# Design review of a minibinder against archaemetzincin

The target was archaemetzincin, a zinc metalloprotease of the metzincin group.

Target sequence: MIGILPIEGKELNEKIIKELHNYISEYFGRFGLNGEVLQKVSIRPFLYAYDEFRGQFLASEIAYKLSKICREKRLTALLGVTDVDLYVRGLNFVFGVALPPYKSAIISLHRLDPRFYGEPFDYDLFKERAIKEAVHELGHVFGLGHCADPRCVMHFSNSILDTDFKGVAFCRSCEEKIKYNIALLNLEGDE

The binder was a 64-residue minibinder.

Starting sequence: MKNKDAHDAIIFYAEIKYKGKWYRGKFTILGFEDGMVSIYLDDEFFAEITQEEFFNLPKKFLEV

The site centered on the target strand from G96 to L99, flanked by loop residues V88 to F95 and P100 to Y102. It also took in a helical face bearing S60, Y64 and R71, the histidines H136, H140 and H146, and the loop from F156 to N158. The binder's first strand paired with the target strand through backbone hydrogen bonds.

All structures were modeled, and the effects on binding were estimated from them without experimental testing. Each mutant was compared with the parent sequence, meaning the best design up to that point.

## Mutant 1: F61Y

With F61Y, the binder's predicted hold on the target was unchanged, and the edit was not kept. Position 61, in the binder's fifth strand, rested against target P101 with either side chain. Aromatic rings stack well on proline, and the added hydroxyl apparently contributed little.

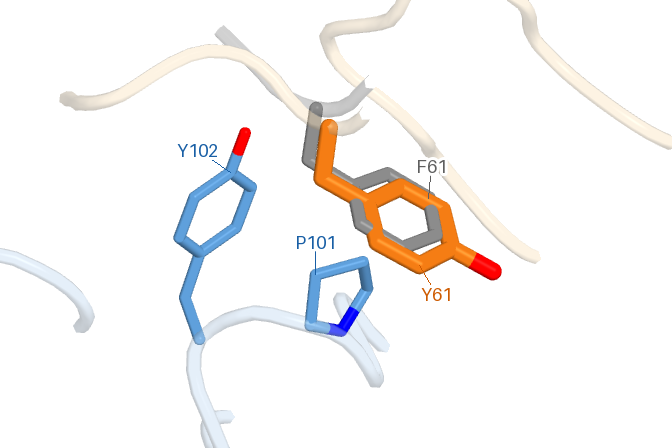
F61Y beside target P101 and Y102, with the old side chain in gray, the new one in orange and target residues in blue. These views use one predicted model apiece and draw its polar contacts as dashes; the description keeps to bonds found in a majority of the models.

## Mutant 2: H7Q

H7Q left the modeled interaction undisturbed, so the parent sequence stood. In the binder's N-terminal loop, H7 had lain against target F93, F95 and N158 and hydrogen-bonded to the N158 backbone. Glutamine retained only the backbone hydrogen bond with target F95, which suggested that the histidine ring was dispensable.

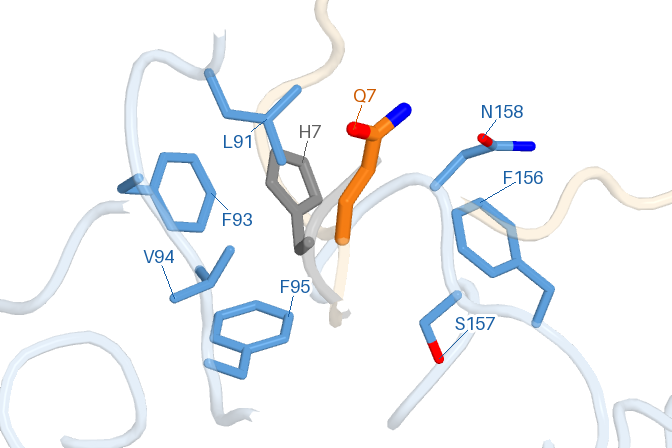
H7Q among target residues including F93, F95 and N158.

## Mutant 3: F12M

The F12M mutant was predicted to bind the target better and became the parent sequence. In the binder's first strand, F12 had contacted target P100 and P101, whereas methionine contacted only P101. Binder Y13 also lost its contact with target L99. A flexible side chain may have fitted beside the prolines more easily than a rigid ring, but the contacts alone did not explain the gain.

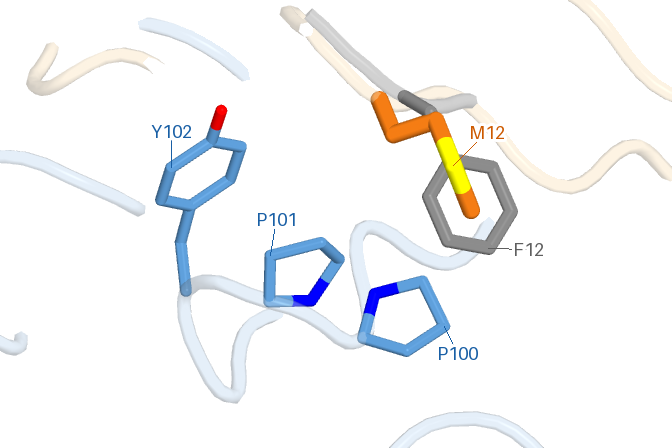
F12M next to target P100, P101 and Y102.

## Mutant 4: I10S

In the I10S mutant, predicted binding was weaker than in the parent sequence, and the edit was dropped. I10, in the binder's first strand, had nestled against target P100 and H140, while serine reached only P100. The small polar side chain probably covered too little of these two rings.

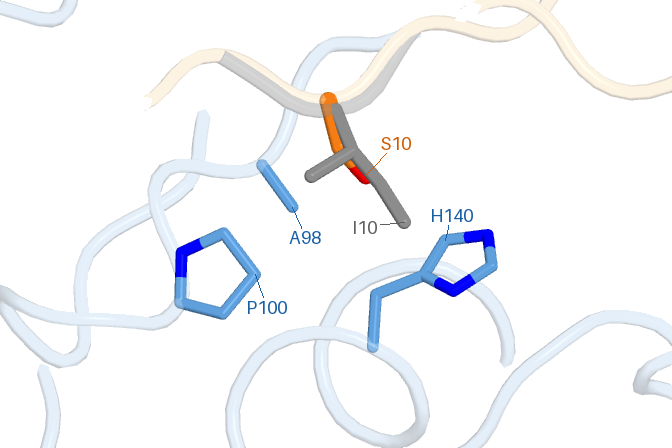
I10S with target A98, P100 and H140.

## Mutant 5: D8E

With D8E, the computed hold on the target stayed about the same, and aspartate was retained. From the loop just before the binder's first strand, both acids hydrogen-bonded to target H136, H140 and H146 while lying near the like charge of E137. The longer glutamate also pressed against H136 and H146, but binder A9 lost its backbone hydrogen bond with target G96. These changes may have offset each other.

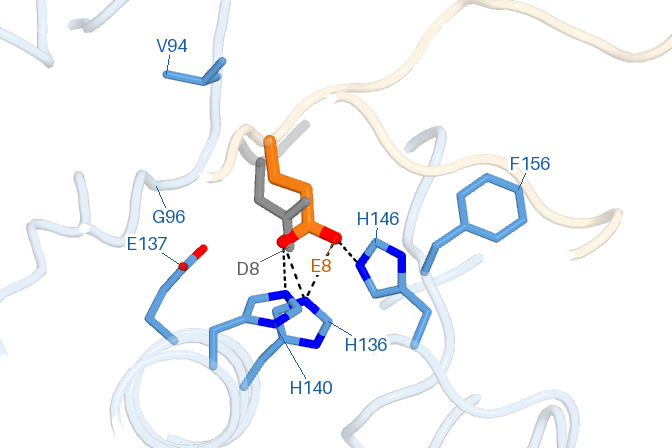
D8E among target residues including H136, E137, H140 and H146.

## Mutant 6: A9F

Due to A9F, the modeled interaction was severely undermined, and the edit was discarded. This position in the binder's first strand kept its backbone hydrogen bonds with target G96 and A98, and the new ring contacted target V88, L91, V94 and V97. Binder D8 and Q51 gained packing against target H136 and H146, respectively, while binder L30 lost its contact with target L91. The ring was probably too bulky for the space, so its added contacts may have reflected crowding.

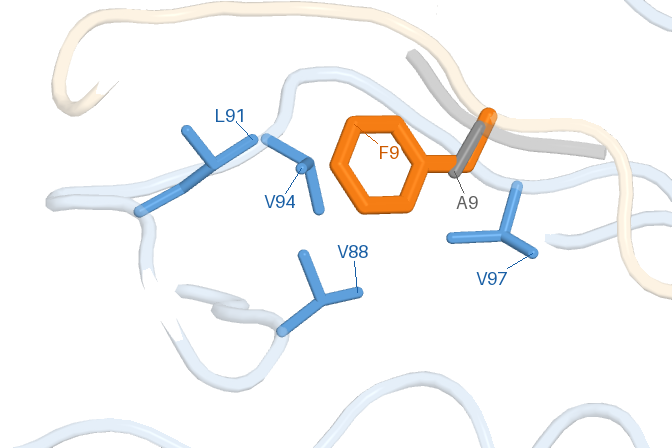
A9F with target V88, L91, V94 and V97.

## Mutant 7: K4H

The K4H mutant was expected to bind about as well as the parent sequence, which stayed in place. K4, in the binder's N-terminal loop, had shared a backbone hydrogen bond with target N92. Histidine only grazed target G90, L91 and N92, suggesting that this bond counted for little.

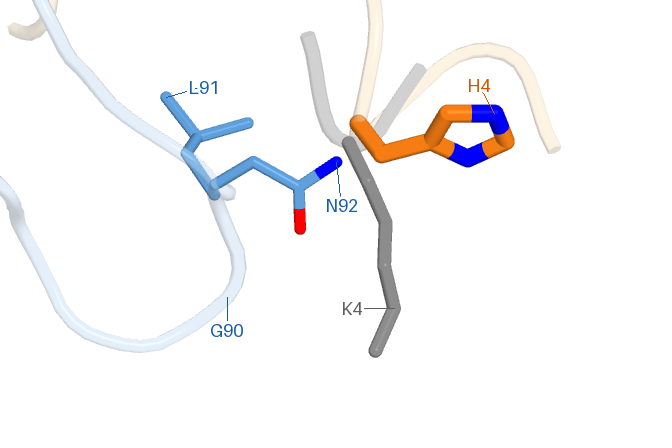
K4H near target G90, L91 and N92.

## Mutant 8: L62Q

In the L62Q mutant, computed binding was as strong as in the parent sequence, and leucine stayed. Position 62, in the binder's C-terminal loop, hydrogen-bonded to target Y102 through its backbone. Glutamine preserved that bond, so a hydrophobic side chain did not appear necessary.

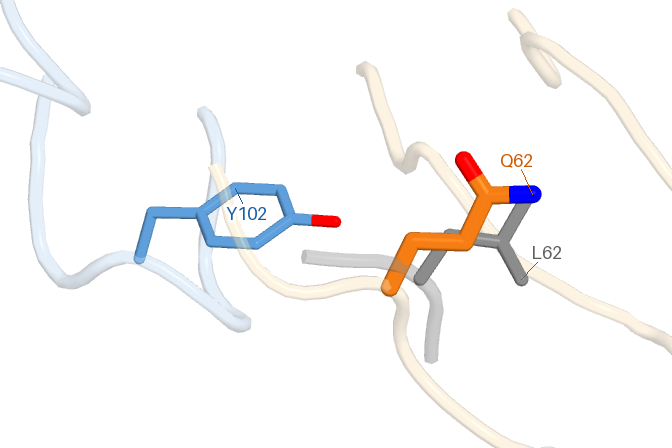
L62Q beside target Y102.

## Mutant 9: E63K

With E63K, the binder's predicted grip was unchanged, and the edit was not carried forward. E63, in the binder's C-terminal loop, had only brushed target R71, and lysine made no consistent contact with the target. Reversing a charge near arginine can be costly, but this pairing was probably too loose to matter.

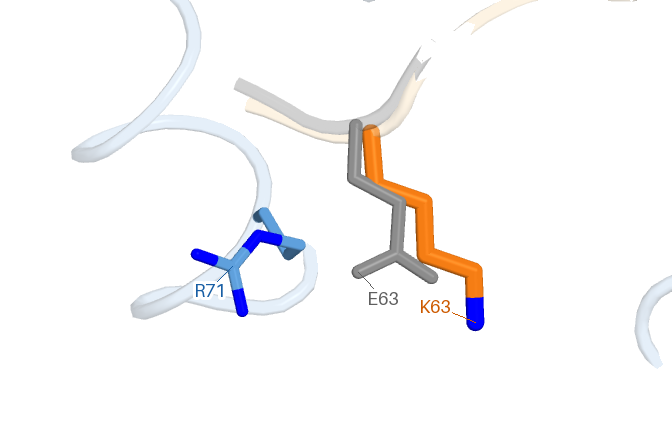
E63K near target R71.

## Mutant 10: I10V

The modeled interaction was undisturbed by I10V, and the parent sequence kept isoleucine. Valine preserved the contacts from the binder's first strand to target P100 and H140. Set beside the serine result, this suggested that a branched hydrophobic side chain could be one carbon shorter, provided it still reached both rings.

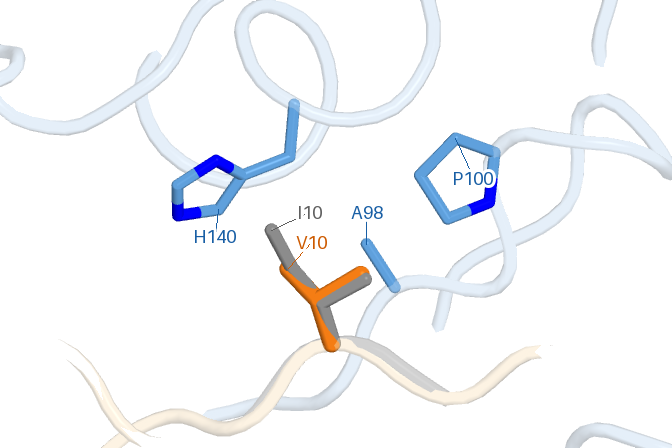
I10V with target A98, P100 and H140.

## Mutant 11: F32W

The F32W mutant was predicted to bind the target about the same and was not adopted. In the binder's second strand, either ring made only glancing contact with target F156, so the larger one seemed to add no useful packing. Binder D8 also came near the like charge of target E133, with no evident net cost.

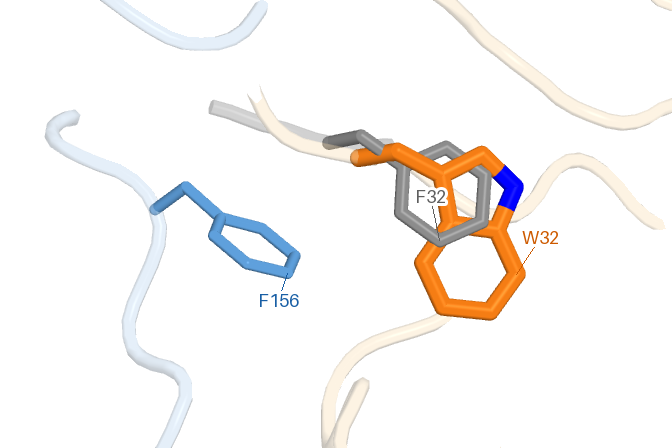
F32W near target F156.

## Mutant 12: L62G

In the L62G mutant, predicted binding was weaker than in the parent sequence, so leucine was retained. The backbone hydrogen bond to target Y102 survived, and binder Y13 regained contact with target L99, so the contacts did not account for the loss. Since glutamine had been tolerated, glycine may have made the binder's C-terminal loop too flexible.

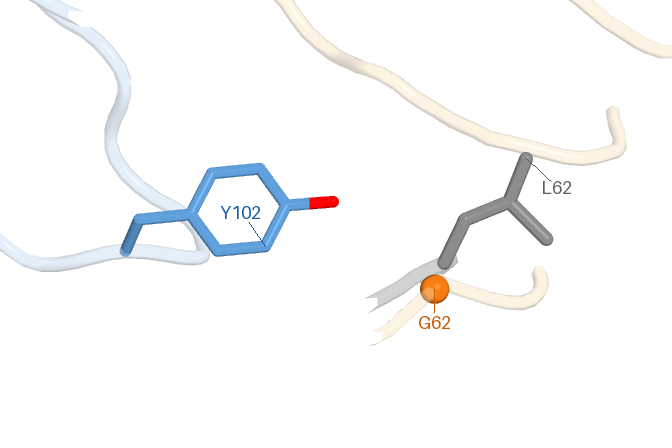
L62G beside target Y102.

## Mutant 13: Y13H

With Y13H, the binder's predicted hold tightened, and the edit joined F12M in the parent sequence. Y13, in the binder's first strand, had leaned against target Y64 and Y102. Histidine kept the Y64 contact and the backbone hydrogen bond to Y102, gave up packing against Y102, and added a hydrogen bond to Y64. Binder V64 also lost contact with target S67. The new bond, from a compact ring well suited to partnering a tyrosine hydroxyl, plausibly outweighed these losses.

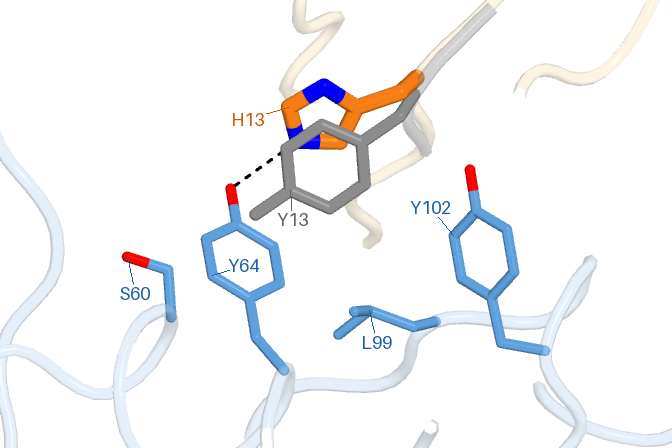
Y13H with target S60, Y64, L99 and Y102.

## Mutant 14: F61Y

Repeated on the updated parent sequence, F61Y again left the computed interaction undisturbed and was not kept. Both rings lay against target P101 from the binder's fifth strand, supporting the view that the hydroxyl made little difference.

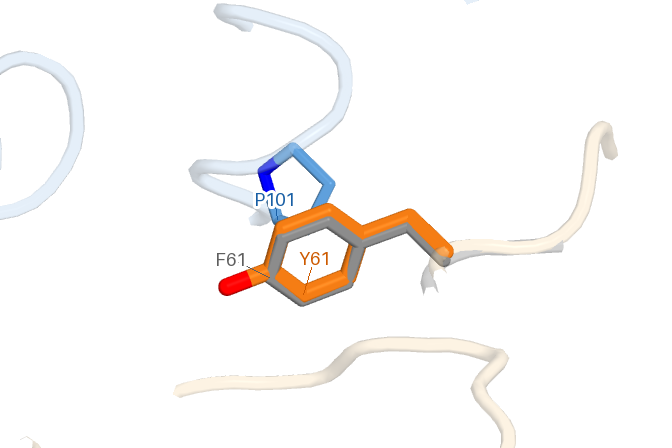
F61Y beside target P101.

## Mutant 15: D8Y

The D8Y mutant was predicted to bind the target far worse and was rejected. The binder's loop aspartate had hydrogen-bonded to target H136, H140 and H146, and tyrosine lost all of these bonds. It instead lay against target F95, E133, H136, H146 and S157, and hydrogen-bonded to E133, S157 and K166. Neither these contacts nor the removal of a like charge near target E137 compensated. Because glutamate had been tolerated, the histidines appeared to favor a carboxylate, though tyrosine's bulk may also have hurt.

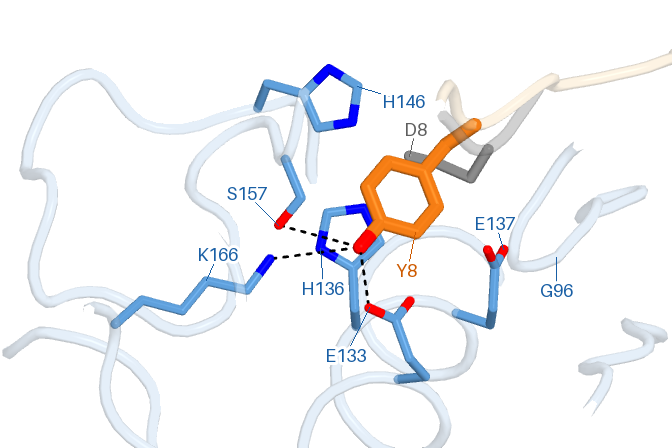
D8Y among target residues including E133, H136, H146, S157 and K166.

## The final design: F12M and Y13H

The best design carried F12M and Y13H. It was predicted to bind far better than the starting design, and its interface was modeled with confidence.

Final sequence: MKNKDAHDAIIMHAEIKYKGKWYRGKFTILGFEDGMVSIYLDDEFFAEITQEEFFNLPKKFLEV

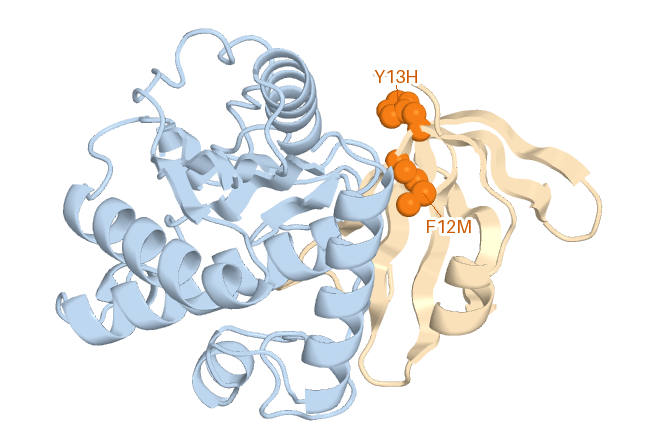
The final complex, with the target in pale blue, the binder in pale orange and the side chains changed by F12M and Y13H as orange spheres.

## What this target wants from a binder

The predictions favored an interface carried by binder positions 8 to 13, with the backbones of A9 and I11 paired to the target strand. Position 8 called for an acid, either aspartate or glutamate, facing target H136, H140 and H146. Position 9 suited a small side chain such as alanine, and position 10 a branched hydrophobic one reaching target P100 and H140. Methionine was preferred to phenylalanine at position 12, beside target P101. Histidine was preferred to tyrosine at position 13, where it hydrogen-bonded to target Y64.

Other modeled contacts were never edited directly, so their importance remained unknown. They included binder I11 against target S60, V97 and L99, binder L30 against target L91, and the salt bridge from binder D43 to target R89. Binder positions 4, 7, 32, 61 and 63 tolerated the edits tried without gaining from them.

The predictions argued most strongly against the aromatic side chains tried at binder positions 8 and 9, even though both made new contacts. They also disfavored serine at position 10 and glycine at position 62.